How does a protein hold on to a surface that is greasy in one place and charged in the next? That is the chemical problem at this site. A strand offers a small hydrophobic patch, while the neighbouring helix and loops mix lysines and arginines with aspartates and glutamates. A binder has to cover the grease, pair the charges with their opposites and leave few polar groups unsatisfied. The target is a Rad60/SUMO-like domain-containing protein from Kwoniella, and the binder is an antibody Fv, a heavy and a light variable domain. Every structure and outcome here is computed; none has been measured at the bench. Each candidate is compared with the reference, the best design so far, and its substitutions are kept only if it is predicted to be better. Residues are numbered sequentially along each chain.

Target sequence: MSASDSDSEPELLIEIQPTDGKAQMPFKVLPTTKFSKIFTAYEDRLNVDKGSYKYMYNGARIHRDGDSTPKMSEFKIGRQYVVEANLEQLGG

Starting antibody, the first reference: VH: EVQLVESGAEVKKPGSSVKVSCKASGGSISSYAFSWVRQAPGQGLEWMGGILPISGTTNYAQKFQGRVTITADRSTSTVYMELSGLRSEDTAVYYCARDNNPFSYISFDLWGRGTLVTVSS VL: QSVLTQPPSASGTPGQRVTISCSGSSSILNISIFYWYQQLPGTAPKLLIYRNDERPSGVPDRFSGSKSGTSASLAISGLRSEDEADYYCATWDDSLFAVVFGGGTKLTVL

The two are predicted to dock like this:
Amino acid sequence: MSASDSDSEPELLIEIQPTDGKAQMPFKVLPTTKFSKIFTAYEDRLNVDKGSYKYMYNGARIHRDGDSTPKMSEFKIGRQYVVEANLEQLGG
Amino acid sequence: EVQLVESGAEVKKPGSSVKVSCKASGGSISSYAFSWVRQAPGQGLEWMGGILPISGTTNYAQKFQGRVTITADRSTSTVYMELSGLRSEDTAVYYCARDNNPFSYISFDLWGRGTLVTVSS
Amino acid sequence: QSVLTQPPSASGTPGQRVTISCSGSSSILNISIFYWYQQLPGTAPKLLIYRNDERPSGVPDRFSGSKSGTSASLAISGLRSEDEADYYCATWDDSLFAVVFGGGTKLTVL
Repeated sequence: MSASDSDSEPELLIEIQPTDGKAQMPFKVLPTTKFSKIFTAYEDRLNVDKGSYKYMYNGARIHRDGDSTPKMSEFKIGRQYVVEANLEQLGG
Repeated sequence: EVQLVESGAEVKKPGSSVKVSCKASGGSISSYAFSWVRQAPGQGLEWMGGILPISGTTNYAQKFQGRVTITADRSTSTVYMELSGLRSEDTAVYYCARDNNPFSYISFDLWGRGTLVTVSS
Repeated sequence: QSVLTQPPSASGTPGQRVTISCSGSSSILNISIFYWYQQLPGTAPKLLIYRNDERPSGVPDRFSGSKSGTSASLAISGLRSEDEADYYCATWDDSLFAVVFGGGTKLTVL
């Protein structure tokens, strides 16, 4: 599976890979797209409650409700990245 | 102020097609997702399909698969819905609707005023 | 029939609290995230509640949403005459890969 950097696209790919056996899901995003929107869409598609997952990239947490973007994390256009979704038990 | 401006009302013959436009004022449509929702007279809301302009991905309700085409033109900030093979039961108000999340089709935070399409013999 | 079932009508008097239910079909077990739309007579729908219990800017806090399992409820406290409208619940149905709406509830303010 090759990276998409050879396609000259202004977008990049982020795959959400859960560790709990649920479906993994690719997203084609702009570098300025907030991670919170990606995570919200992932959770909505799976019909899981807000706060069900802790999101990790290279051992560092990407906060679900933050303002961070792939650009701020230095993700490059035309590349593919994997963000791990770890199931998190939250009292509510 | 951001608005969704739909094209005007249309009267159509059975078997023909209609193409309704939805121009988003005030910005790029790539930051949003768009859907078309119709409402027959005296009836409830019915989702027809949607488009994610960031990727060009479309998704259609099974009922309309093969008859509906949704497209987006980023250069004019306009989303279109074309419905073919019109029948009298397609008489409805057709709404375009926007989702603030560019990957989602359901949290419609902005709606057009609707376009009445009347299908009559 | 609709995946989401709503009562066709509801009523109340000014100042009362009313609730409108939205019940998912028992055959659809993965419905958990609900949205609510208000449609005033002769107008387009307006987003009232998203993702079960969140309100868009400009929606007063007397409107609230909740869910229990595959069912959702919209509550309107301090009912006002301008709340007279049709109310629709909605969800994403992953088995249909589609947005589904409830049949709508006509709220009358007496």

Take heavy Pro102, in the third heavy CDR loop. Would the Pro102 to Tyr variant bind the target weaker than the reference, or stronger?

Result: Weaker, most likely, so the reference stands. Pro102 makes only slight contact with target Lys37, and the model does not settle on a placement for Tyr102. A plausible reading is that the much larger side chain crowds a spot with little to offer it.

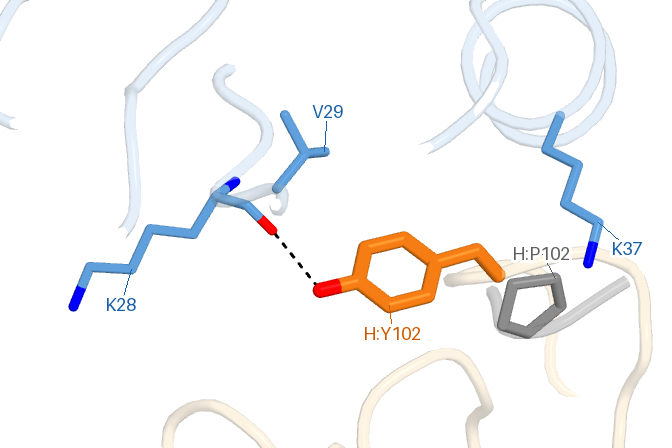
Heavy Pro102 to Tyr, with the old side chain in gray, the new one in orange and target Lys28, Val29 and Lys37 in blue. Here and below, any dashes link polar atoms that lie close in one sampled model; the text follows the consensus of the predictions, so the two can differ.

The next candidate changes two light-chain loops: Ile31 to Thr in the first CDR and Trp92 to Asp in the third. Does this variant bind the target more tightly than the reference does?

Result: No, less tightly, by the model's estimate, and neither substitution is kept. Trp92 lies against target Arg45, while Ile31 only brushes target Asn47. Neither replacement is placed with confidence. Losing the broad aromatic surface at 92 may matter more, but the pair was tried together, so the blame cannot be divided.

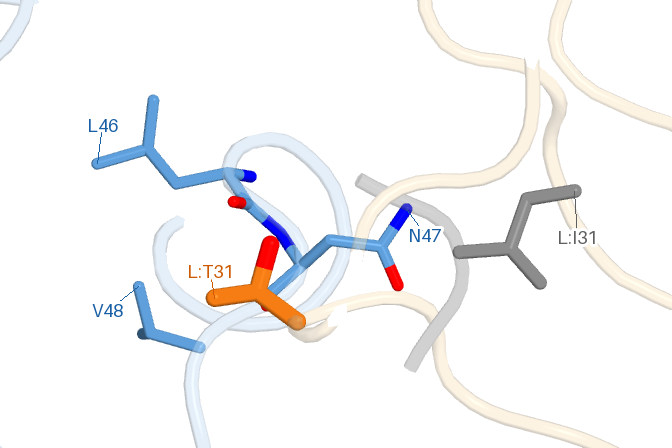
Light Ile31 to Thr, laid onto the earlier design's pose, near target Leu46, Asn47 and Val48.

Now combine heavy Ser55 to Gly, in the second heavy CDR, with light Asn30 to Tyr, in the first light CDR. Will the target be bound less tightly after these substitutions?

Result: Yes, less tightly, according to the prediction; the reference is unchanged. Ser55 sits against target Lys28, and the backbone of Asn30 hydrogen-bonds to target Asn47. Neither contact can be confirmed in the variant. Glycine has no side chain to cover Lys28, which may contribute, though the two effects remain entangled.

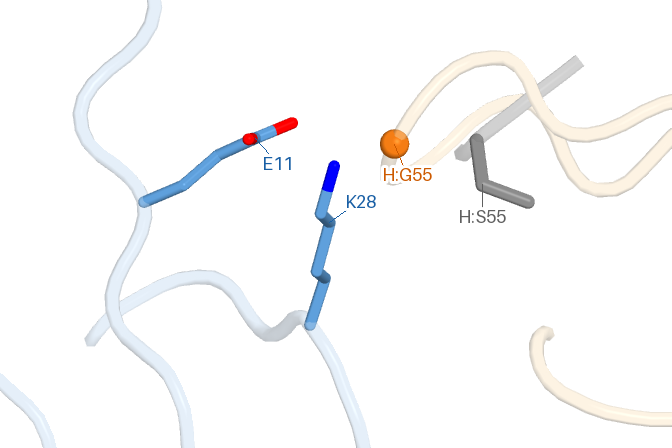
Heavy Ser55 to Gly, beside target Glu11 and Lys28.

Consider two new acids: heavy Ile54 to Asp, in the second heavy CDR, and light Ser32 to Asp, in the first light CDR. Would this variant bind the target weaker than the reference, or stronger?

Result: Weaker, most likely, and both acids are dropped. Ile54 covers target Val29 and Leu30, the greasy part of the site, and the backbone of Ser32 hydrogen-bonds to target Asn47. The model loses a clear view of both positions. A charge set against hydrophobic side chains is a likely cost, but not one isolated here.

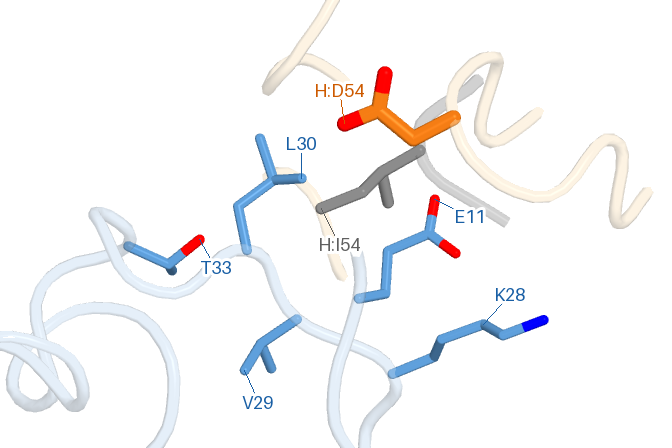
Heavy Ile54 to Asp, laid onto the earlier design's pose, around target Glu11, Lys28, Val29, Leu30 and Thr33.

What if the grease is kept and only its shape changes? This candidate carries heavy Ile54 to Leu and light Ile31 to Leu. Does it bind the target more tightly than the reference does?

Result: No, less tightly, the model suggests, so both isoleucines stay. Ile54 covers target Val29 and Leu30; Ile31 grazes target Asn47. Leucine is just as hydrophobic and about the same size, yet neither leucine is confidently placed. Side-chain shape may count, but the contacts do not explain the loss.

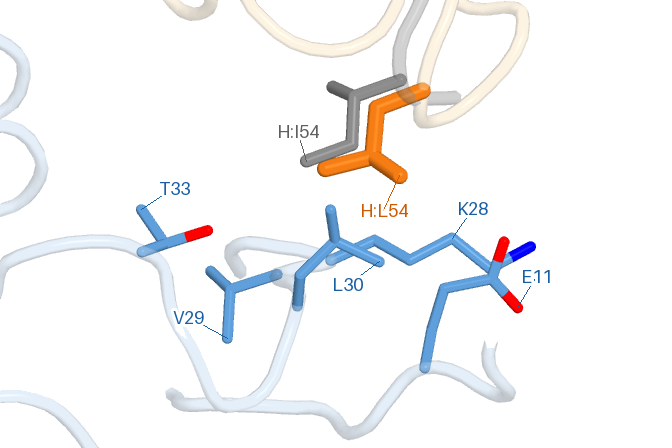
Heavy Ile54 to Leu, near target Glu11, Lys28, Val29, Leu30 and Thr33.

Turn to the third light CDR, where Trp92 to Phe is paired with Asp94 to Ser. Will the target be bound less tightly after these substitutions?

Result: No, more tightly, and by a large predicted margin. Both substitutions enter the reference. Phe92 still lies against target Arg45, and its backbone gains a hydrogen bond to target Asn47. Asp94 had little contact with Arg45; the Ser94 side chain now hydrogen-bonds to that residue's backbone. Heavy Phe103 also gains a backbone hydrogen bond to Arg45. Perhaps a smaller aromatic ring and a small polar neighbour suit this corner, but the credit is shared.

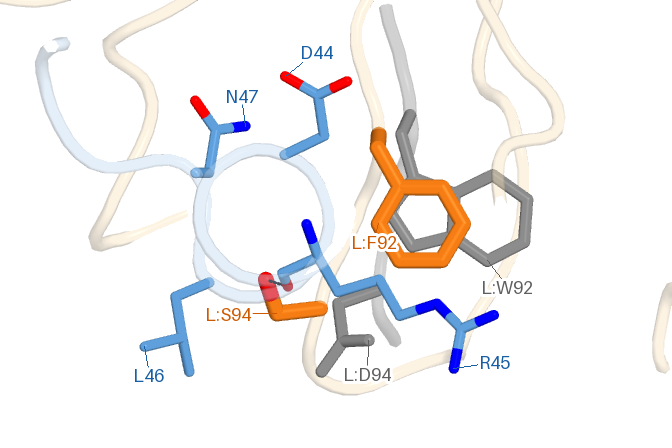
Light Trp92 to Phe and Asp94 to Ser, with target Asp44, Arg45, Leu46 and Asn47.

Next come heavy Asn101 to Arg, in the third heavy CDR, and light Arg51 to Leu, in the second light CDR. Would this variant bind the target weaker than the reference, or stronger?

Result: Weaker, most likely, and far so; neither is carried forward. The Asn101 side chain hydrogen-bonds to the backbone of target Lys37 and also rests against that lysine. Arg51 forms salt bridges with target Glu43 and Asp44, despite having target Arg64 nearby. Leucine cannot make salt bridges, and a new arginine beside a lysine risks repulsion. Either could explain the drop.

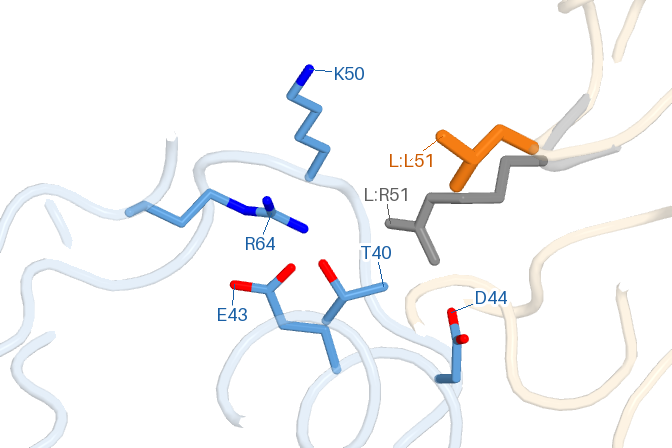
Light Arg51 to Leu, laid onto the earlier design's pose, with target Thr40, Glu43, Asp44, Lys50 and Arg64.

Suppose two hydrophobic side chains become polar: heavy Ile54 to Arg, in the second heavy CDR, and heavy Phe103 to Gln, in the third. Does this variant bind the target more tightly than the reference does?

Result: No, far less tightly, as modelled, and the reference keeps both originals. Ile54 covers target Leu30. Phe103 spreads over target Phe27, Val29, Thr33, Lys37 and Ile38. Neither new side chain finds a dependable position. Giving up hydrophobic cover over a largely greasy patch is the probable cost, shared between the two.

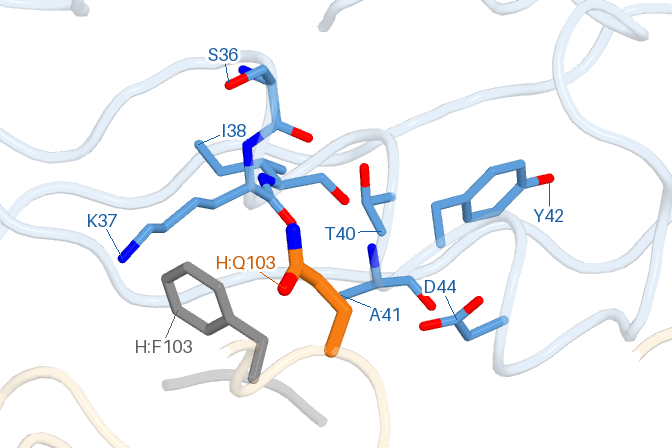
Heavy Phe103 to Gln, laid onto the earlier design's pose, near target Ser36, Lys37, Ile38, Thr40, Ala41, Tyr42 and Asp44.

Here is a single substitution in the third heavy CDR, Asn100 to Trp. Will the target be bound less tightly after it?

Result: Probably not; the prediction is about equally tight binding, and Asn100 stays. The backbone of Asn100 hydrogen-bonds to target Lys37, whereas Trp100 has only a faint contact with that lysine. The lost hydrogen bond therefore seems not to be decisive by itself, though the contacts do not show what offsets it.

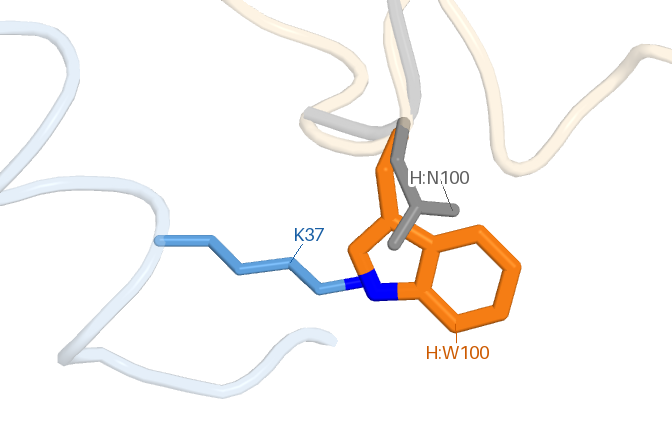
Heavy Asn100 to Trp, beside target Lys37.

One position along, heavy Asn101 to Ser is tried alone. Would this variant bind the target weaker than the reference, or stronger?

Result: Weaker, most likely, by a wide margin, so Asn101 remains. Its side chain hydrogen-bonds to the backbone of target Lys37 and rests against the same residue; Ser101 has no reliable placement. Serine is polar too, but smaller, so it may not replace both contacts. With nothing else changed, the predicted loss belongs to this position.

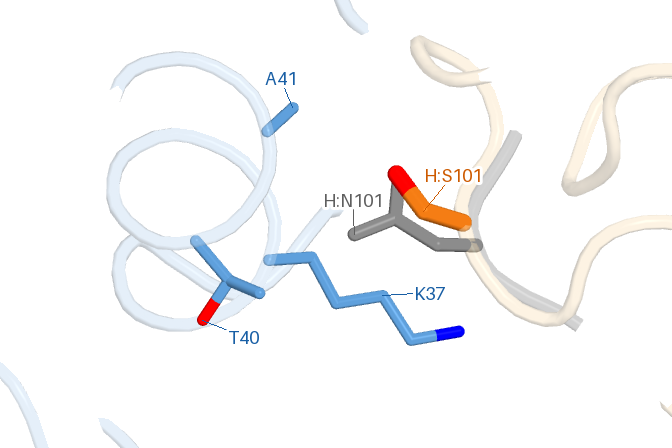
Heavy Asn101 to Ser, near target Lys37, Thr40 and Ala41.

Now pair heavy Pro102 to Ile, in the third heavy CDR, with light Ile33 to Leu, in the first light CDR. Does this variant bind the target more tightly than the reference does?

Result: No, just about as tightly, the model predicts, and neither change is kept. Ile102 rests against target Lys37 as Pro102 did. Leu33 keeps the backbone hydrogen bond to target Asn47 and reaches target Asp44 and Lys50, but loses contact with Val48. Elsewhere, heavy Phe103 gives up target Thr33 and Ile38 while heavy Ile54 and Asn101 gain contacts. Gains and losses may simply cancel.

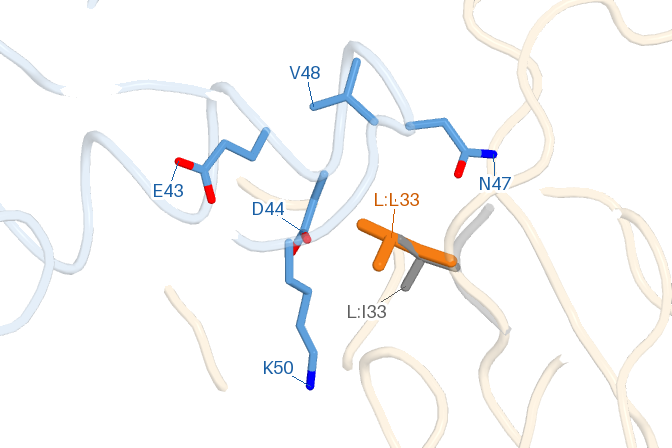
Light Ile33 to Leu, with target Glu43, Asp44, Asn47, Val48 and Lys50.

Two familiar positions change together: heavy Asn101 to Thr and light Arg51 to Asn. Will the target be bound less tightly after these substitutions?

Result: Yes, far less tightly, in the model's view; both originals remain. Asn101 supplies the side-chain hydrogen bond to the backbone of target Lys37, and Arg51 the salt bridges to target Glu43 and Asp44. Neither replacement is confidently placed. Asparagine at 51 is polar but uncharged, so it cannot restore those salt bridges. That probably adds to the harm at 101.

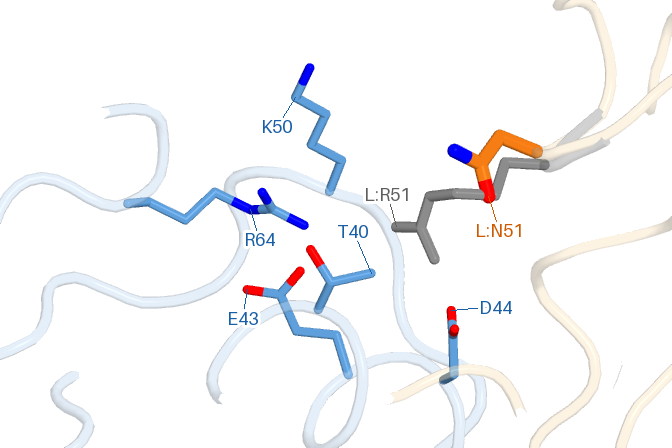
Light Arg51 to Asn, laid onto the earlier design's pose, with target Thr40, Glu43, Asp44, Lys50 and Arg64.

Consider heavy Ser55 to Tyr, in the second heavy CDR, with heavy Asn100 to Asp, in the third. Would this variant bind the target weaker than the reference, or stronger?

Result: Stronger, most likely, and both substitutions join the reference. Tyr55 still covers target Lys28, and its side chain adds a hydrogen bond to that residue's backbone. Asp100 keeps the backbone hydrogen bond to target Lys37. A larger aromatic side chain at 55 and a negative charge near a lysine are both sensible reasons, but they arrive together.

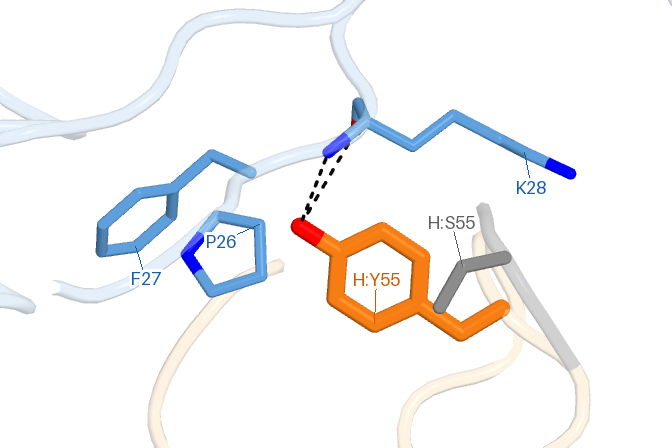
Heavy Ser55 to Tyr, near target Pro26, Phe27 and Lys28.

What of two conservative changes, heavy Leu52 to Val and light Asn52 to Ser, each in its chain's second CDR? Does this variant bind the target more tightly than the reference does?

Result: No, far less tightly, on the model's reckoning, and both are left out. Yet heavy Leu52 has only slight contact with target Arg45, and light Asn52 with target Lys50. Neither replacement is placed reliably. Both are smaller than what they replace, but such modest contacts do not account for so large a loss.

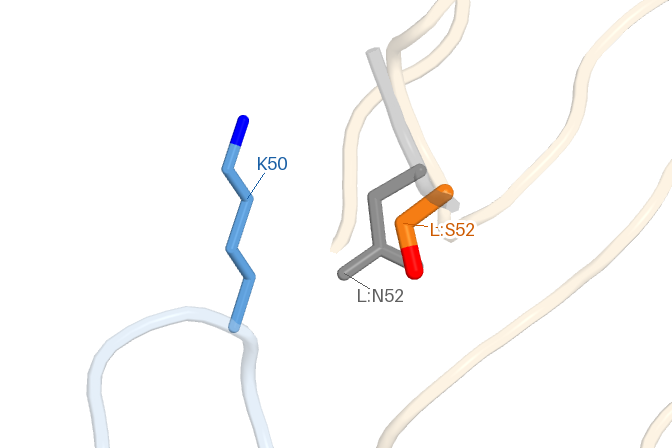
Light Asn52 to Ser, beside target Lys50.

The second light CDR now loses two charges, through Arg51 to Ile and Asp53 to Asn. Will the target be bound less tightly after these substitutions?

Result: Yes, far less tightly, the prediction says, and the charged pair is retained. Arg51 forms salt bridges with target Glu43 and Asp44, and Asp53 forms one with target Lys50. Neither uncharged replacement can do the same, which is the likely reason, although the two losses are not separated.

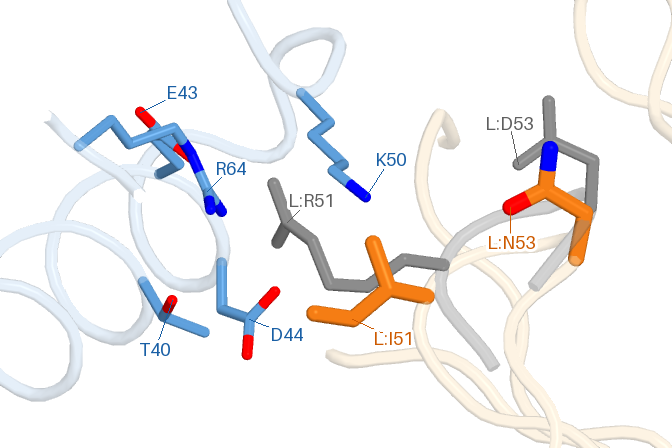
Light Arg51 to Ile and Asp53 to Asn, with target Thr40, Glu43, Asp44, Lys50 and Arg64.

In the light chain, Leu29 to Lys, in the first CDR, is joined by Phe97 to Glu, in the third. Would this variant bind the target weaker than the reference, or stronger?

Result: Stronger, most likely, and both substitutions are carried forward. This is surprising on contacts alone: Phe97 lies against target Arg45, but Glu97 has no steady contact, and position 29 has none before or after. Heavy Ser104 and Ile106 now rest against Arg45 instead. Glutamate's negative charge may favour the arginine's neighbourhood, but the contacts do not prove it.

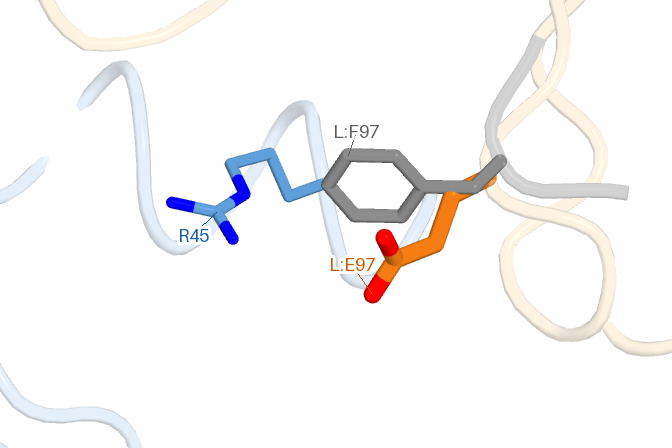
Light Phe97 to Glu, beside target Arg45.

Finally for the first heavy CDR, consider Ala33 to Gly alone. Does this variant bind the target more tightly than the reference does?

Result: Yes, more tightly, as predicted, and Gly33 enters the reference. Neither alanine nor glycine steadily touches the target, and the one recorded shift is a loss, heavy Ser104 leaving target Arg45. The contacts do not explain the gain. Glycine's small size and flexibility might help the loop settle, but that is conjecture.

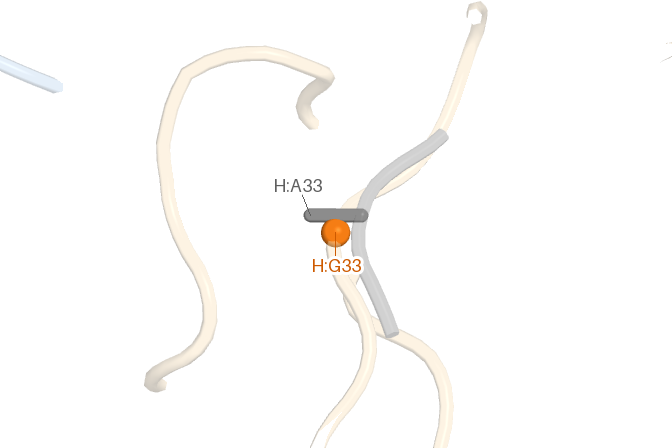
Heavy Ala33 to Gly, with no target residue close enough to be drawn.

With that, the reference is the overall best design, predicted to be far better than the start. It carries heavy Gly33, Tyr55 and Asp100, and light Lys29, Phe92, Ser94 and Glu97.

Final antibody: VH: EVQLVESGAEVKKPGSSVKVSCKASGGSISSYGFSWVRQAPGQGLEWMGGILPIYGTTNYAQKFQGRVTITADRSTSTVYMELSGLRSEDTAVYYCARDDNPFSYISFDLWGRGTLVTVSS VL: QSVLTQPPSASGTPGQRVTISCSGSSSIKNISIFYWYQQLPGTAPKLLIYRNDERPSGVPDRFSGSKSGTSASLAISGLRSEDEADYYCATFDSSLEAVVFGGGTKLTVL

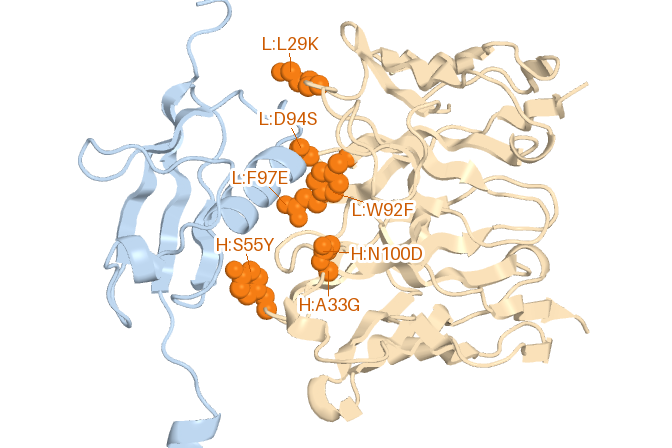
The whole final complex, target in pale blue and binder in pale orange, with side chains that differ from the start as orange spheres.

What, then, does this target want from a binder? The predictions favor hydrophobic cover over the strand: Phe at heavy 103 and Ile at heavy 54, where Asp, Arg and even Leu appear in weaker variants, always with a partner change. Beside it, they favor Tyr at heavy 55 over target Lys28.

Near target Lys37, keep Asn at heavy 101. Ser alone is predicted to be very costly, and Arg and Thr fare badly in pairs. Asp at heavy 100 belongs to a favorable pair and forms a modelled salt bridge with Lys37 in the final design. At heavy 102, avoid Tyr.

On the light chain, match charge with charge: Arg at 51 for target Asp44, Asp at 53 for target Lys50. Every uncharged replacement at 51 comes with a large predicted loss, though never alone. Around target Arg45 and Asn47, favor Phe at 92 with Ser at 94, and avoid Asp at 92.

Hold the less certain lessons loosely. Glu at light 97, Lys at light 29 and Gly at heavy 33 accompany predicted gains that contacts do not explain, and the small changes at position 52 of both chains accompany an equally unexplained loss.